Engineer: What is the target?

Analyst: An NTP transferase domain-containing protein from Sulfuracidifex, possibly just one domain of it.

Engineer: The target sequence is: MSFDVVILAGGKSSRFGCDKCEFKINGATMLDRLNFEFGEPLIVSRHQRGYKREVVEEGRYEGPLKGIKTALNYMKGDKVFLTGCDYPFLTSRLVEHFCDKNFKVVSYYDGRFQPLLSCYSLDYLKQVIGNARKLTDLILMSNEIYLVGYYEVKMLDPYMLSVEDMDSLVSQRRKEEFKVSQILLKESSEILMRS

Our starting nanobody, numbered sequentially, is: QVQLVESGGGLVQAGDSLRLSCAASGRTDFLHKMGWFRQAPGKERERVASIRLIDGKTDYADSVKGRFTISRDNAKRTLYLQMNTLKPEDTAVYYCAALDYFAGLYWGQGTQVTVSS

Where is the site?

Analyst: It spans the target's helical residues R33, F36, E37, S92, R93 and E96, plus neighbouring loops. All structures and outcomes here are model predictions, and experiments might disagree.

Engineer: Does binding get worse or better with the binder edit D59N?

Analyst: Worse, the prediction says. D59 in CDR2 only grazes target G39, and asparagine keeps no steady contact. Binder R47 gains a hydrogen bond to G39's backbone, so the contacts leave the decline unexplained.

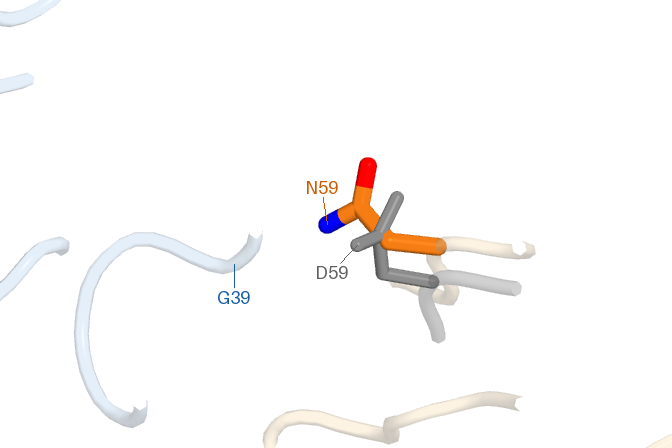
D59N near target G39, with the old side chain gray, the new one orange and target residues blue. The close-ups each come from a single predicted structure, whose polar contacts are dashed; some don't hold up in repeat predictions, and the text doesn't count them.

Engineer: Does Y101N weaken or strengthen binding?

Analyst: It strengthens predicted binding, and this variant becomes the parent. Either side chain at this CDR3 position just brushes target F89 and L161. Binder F102 gains packing on target L184 while binder H32 loses target T91, so the benefit may be indirect.

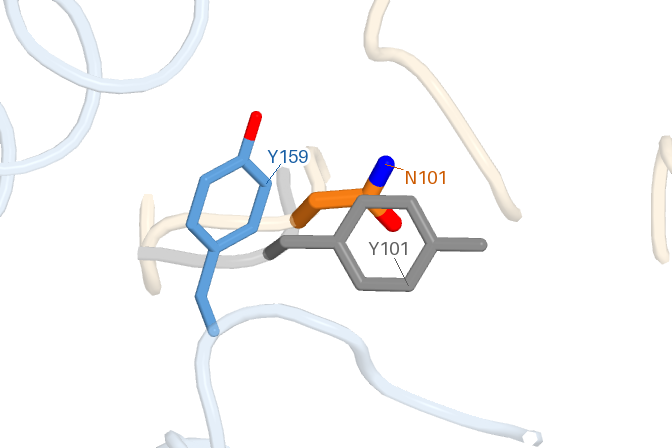
Y101N beside target Y159.

Engineer: Should I54L with F102L bind worse than the parent?

Analyst: Yes, it is expected to. In CDR2, leucine packs on target R93 as isoleucine does. In CDR3, F102 rests against target L161, L184, L185 and S188, whereas leucine merely skims F89. Losing the ring's broad nonpolar surface is the likelier cause, though neither edit is isolated.

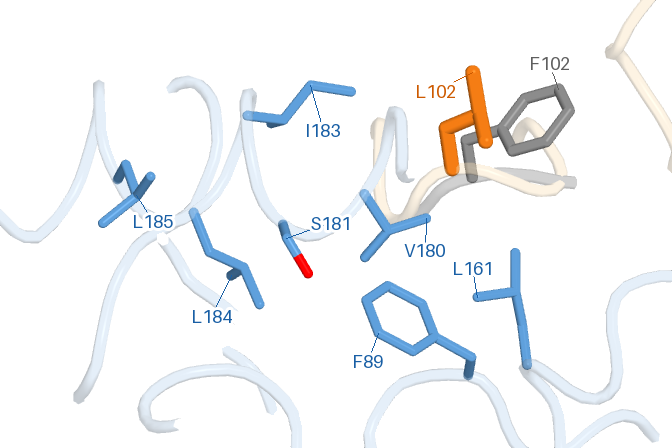
F102L with target F89, L161, L184 and L185.

Engineer: Is binding worse or better with R27F?

Analyst: Worse, as modelled. This CDR1 residue trades faint contact with target L185 and S189 for faint contact with R194. The new ring gains little, and binder F102 loses its packing on target L184.

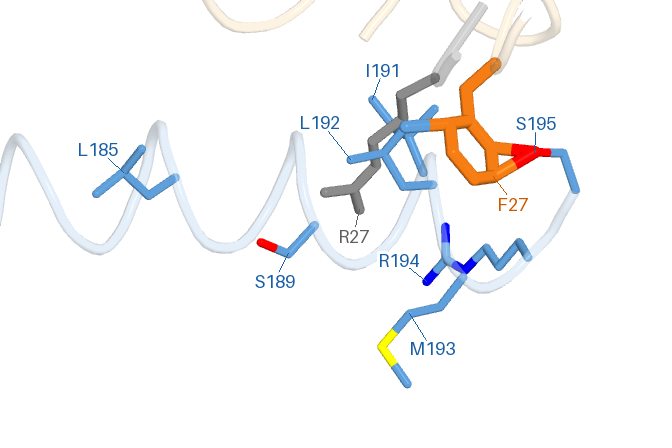
R27F near target L185, S189 and R194.

Engineer: Do G35D and L99H together weaken or strengthen binding?

Analyst: They weaken it greatly in the prediction, leaving no reliable pose. In the parent, CDR1's G35 lies lightly against target F36, and CDR3's L99 packs on F36 and E37. Burying a charge or a polar ring there could be costly.

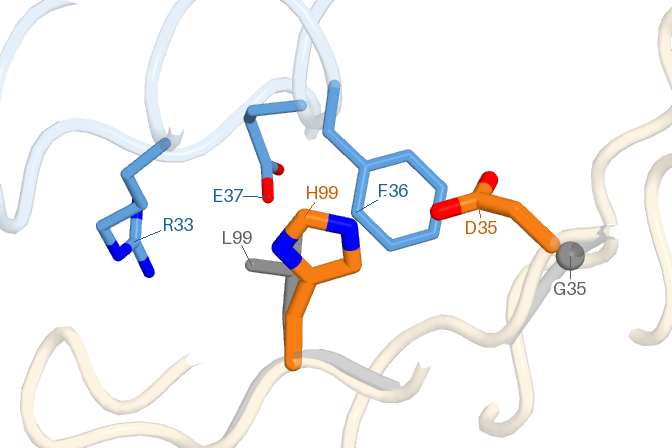
G35D and L99H laid onto the parent's pose, with target R33, F36 and E37.

Engineer: Should G35W with A103E bind worse than the parent?

Analyst: Yes, far worse by prediction, with no dependable placement. Tryptophan may crowd target F36. Glutamate puts a charge where CDR3's A103 nestles against the target's nonpolar I25 and F89. Either could be responsible.

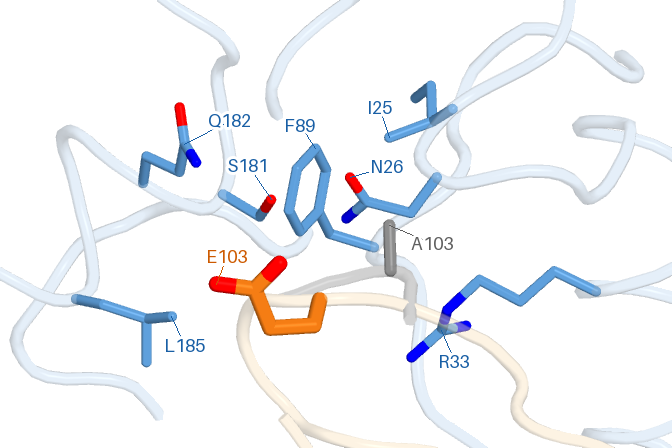
A103E laid onto the parent's pose, with target I25, R33 and F89.

Engineer: Does binding get worse or better with L99M?

Analyst: Worse, computationally. Methionine keeps leucine's packing on target F36 and E37 and adds R33, so lost contacts don't explain it. Perhaps the less flexible, branched leucine fits better.

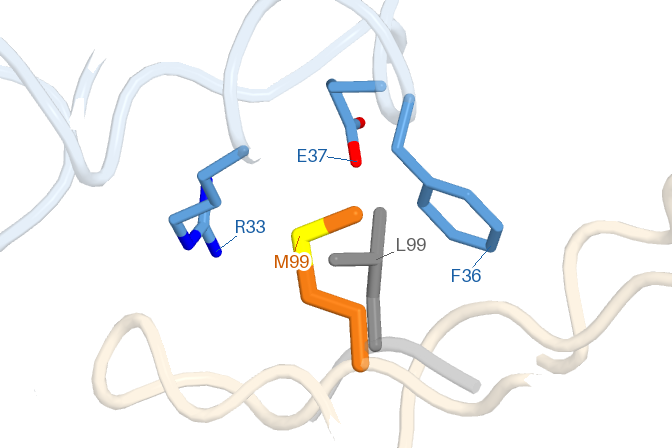
L99M against target R33, F36 and E37.

Engineer: Does G35L weaken or strengthen binding?

Analyst: It sharply weakens predicted binding, and no convincing pose remains. With nothing else changed, this suggests the parent cannot fit a bulky nonpolar side chain here beside target F36.

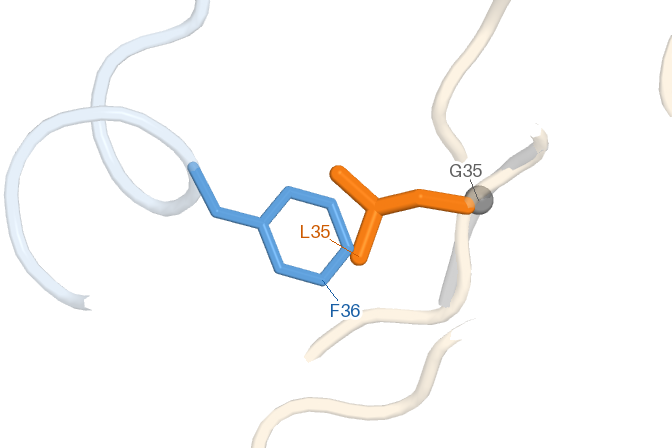
G35L laid onto the parent's pose, beside target F36.

Engineer: Should F30K, A97P and F102I together bind worse than the parent?

Analyst: Yes, the forecast is much worse. CDR1's F30 packs on target S188 and L192, while lysine holds no lasting contact. Isoleucine at 102 only brushes target F89 and L184. Proline in CDR3 still packs on target F36. I suspect the lost aromatic rings, but the edits cannot be separated.

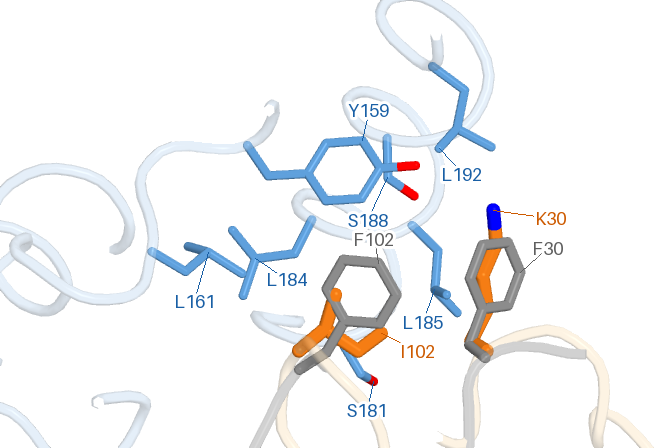
F30K and F102I with target L161, L184, L185, S188 and L192.

Engineer: Is binding worse or better with A97F?

Analyst: Worse, in the model. Both residues pack on target F36, but the larger ring seems to displace its neighbours. Binder R45 replaces binder K33 against F36, and K33 takes over the hydrogen bond to target S92 from binder R52.

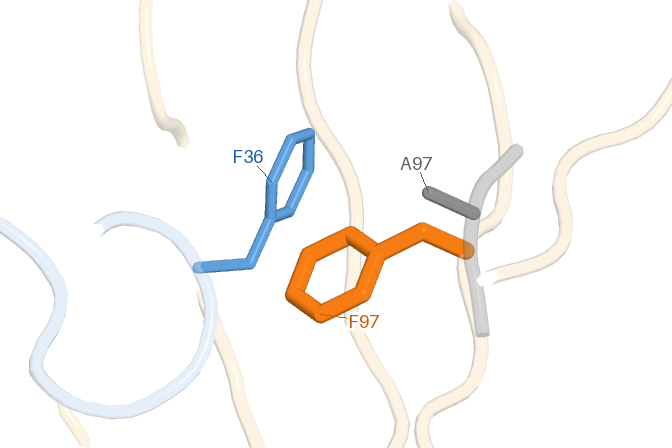
A97F against target F36.

Engineer: Do I54D and A97G together weaken or strengthen binding?

Analyst: They strengthen computed binding, and both carry forward. Aspartate replaces packing on target R93 with a salt bridge, which may also offset binder R52's positive charge now lying near R93. Glycine largely withdraws from target F36, and the binder's framework W107 gains packing there. Either edit, or both, could account for the gain.

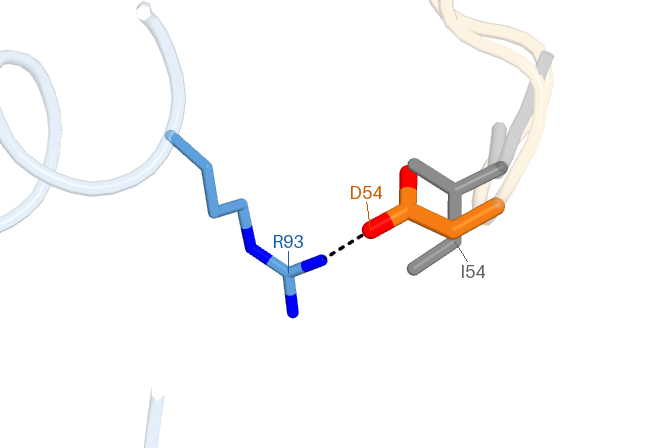
I54D beside target R93.

Engineer: Should H32T, G35N and N101Y together bind worse than the parent?

Analyst: No, they are predicted to bind better, giving a new parent. In CDR1, threonine loses histidine's hydrogen bond to target E37, but N35 packs on target F36 and hydrogen-bonds to its backbone. Asparagine can donate that bond, unlike leucine, and the room left by G97 may help.

Where N101 grazes target L161, Y101 packs on D157, Y159 and L161 and hydrogen-bonds to D157 and L161's backbone. Its own backbone bonds to target R33, while binder A103 loses its hold on R33 and F89. The starting tyrosine does little, so CDR3 has probably shifted. No edit can be credited alone.

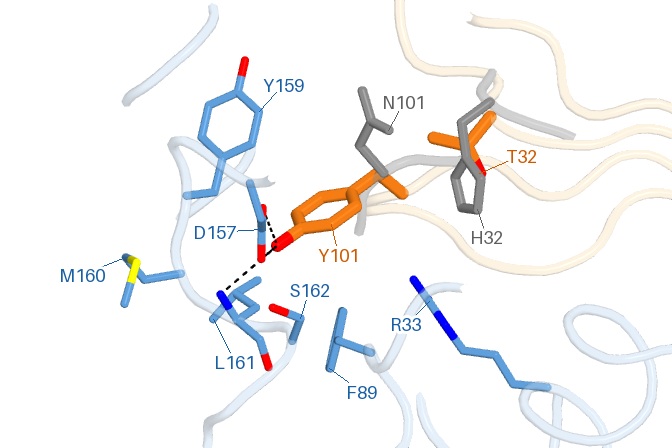
H32T and N101Y with target R33, D157, Y159 and L161.

Engineer: Does binding get worse or better with K33H and D100E?

Analyst: Far worse, by prediction, with no trustworthy pose. In the parent, CDR1's K33 packs on target F36 and E37 and hydrogen-bonds to S92 and E37's backbone. Histidine probably lacks the reach, though lengthening CDR3's D100, which only skims target R33, may also matter.

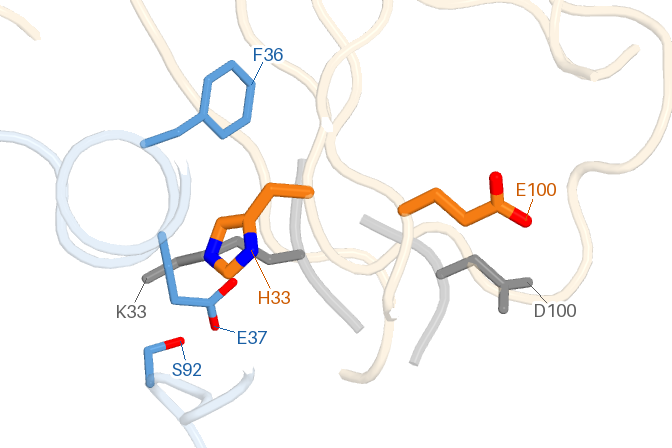
K33H and D100E with target F36, E37 and S92.

Engineer: Do G97D and D100N together weaken or strengthen binding?

Analyst: They weaken modelled binding severely, and the pose becomes uncertain. Aspartate adds bulk and charge beside target F36, while asparagine removes a negative charge near target R33. The slight original contacts don't tell us which matters.

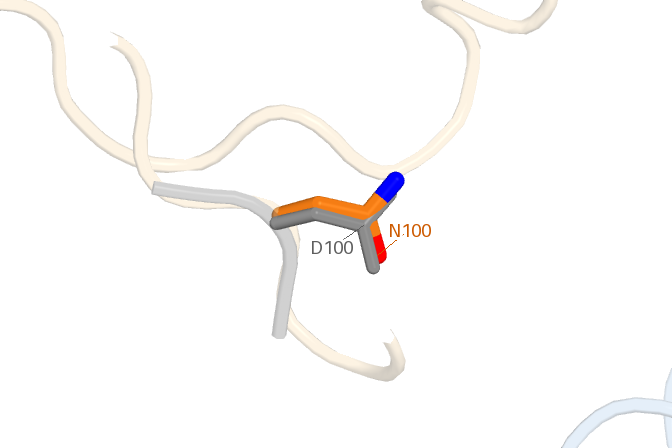
D100N laid onto the parent's pose, with no target residue close enough to draw.

Engineer: Should F102Y with L105G bind worse than the parent?

Analyst: Yes, it is expected to be far worse, with no credible pose. Glycine removes the CDR3 side chain covering target A28, D32 and F36. Tyrosine adds a hydroxyl to the ring that packs on target Y159 and L161. Either might disrupt the fit.

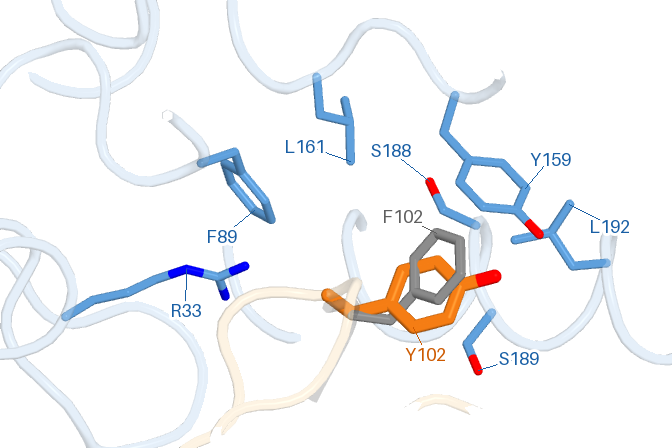
F102Y laid onto the parent's pose, with target Y159 and L161.

Engineer: Is binding worse or better with G97S?

Analyst: Much worse, as computed, without a settled pose. G97 hardly meets target F36, so direct contacts explain little. With binder N35 and W107 now against F36, even serine may not fit, or the backbone may need glycine's flexibility.

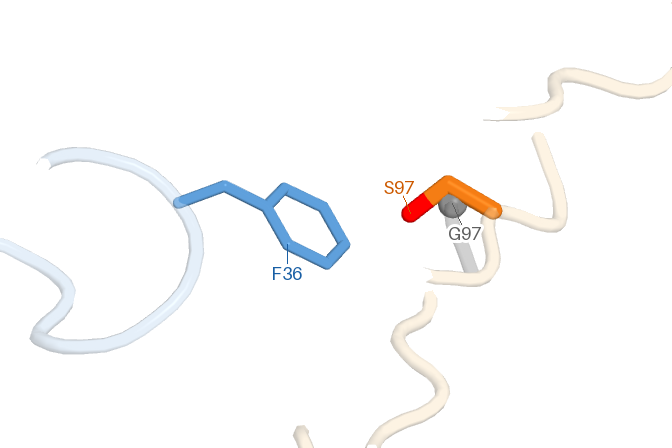
G97S beside target F36.

Engineer: Which design is best overall?

Analyst: The one carrying H32T, G35N, I54D and A97G, with Y101 restored. Its predicted binding is far better than the start's, and its interface is modelled with confidence.

Its sequence is: QVQLVESGGGLVQAGDSLRLSCAASGRTDFLTKMNWFRQAPGKERERVASIRLDDGKTDYADSVKGRFTISRDNAKRTLYLQMNTLKPEDTAVYYCGALDYFAGLYWGQGTQVTVSS

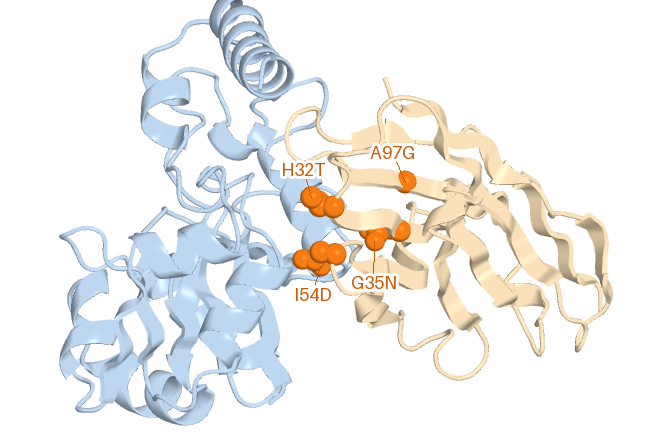
The final complex, with the target pale blue, the binder pale orange and side chains that differ from the start as orange spheres.

Engineer: What does this target want from a binder?

Analyst: The predictions favor close packing around target F36, supplied by binder K33, F37, L99, L105 and W107, with N35 bonding to its backbone and glycine at 97. They favor aromatic rings at binder 101 and 102 against target Y159 and L161. They also favor complementary charges: binder D54 with target R93, binder R52 and K57 with target E96, and binder E46 with target K52.

They disfavor a large nonpolar residue at 35, methionine at 99, asparagine at 59, phenylalanine at 27 or 97, and even serine at 97 in the best design. Replacing F30, K33, D100, F102, A103 or L105 also looks risky, though that evidence comes only from combined edits.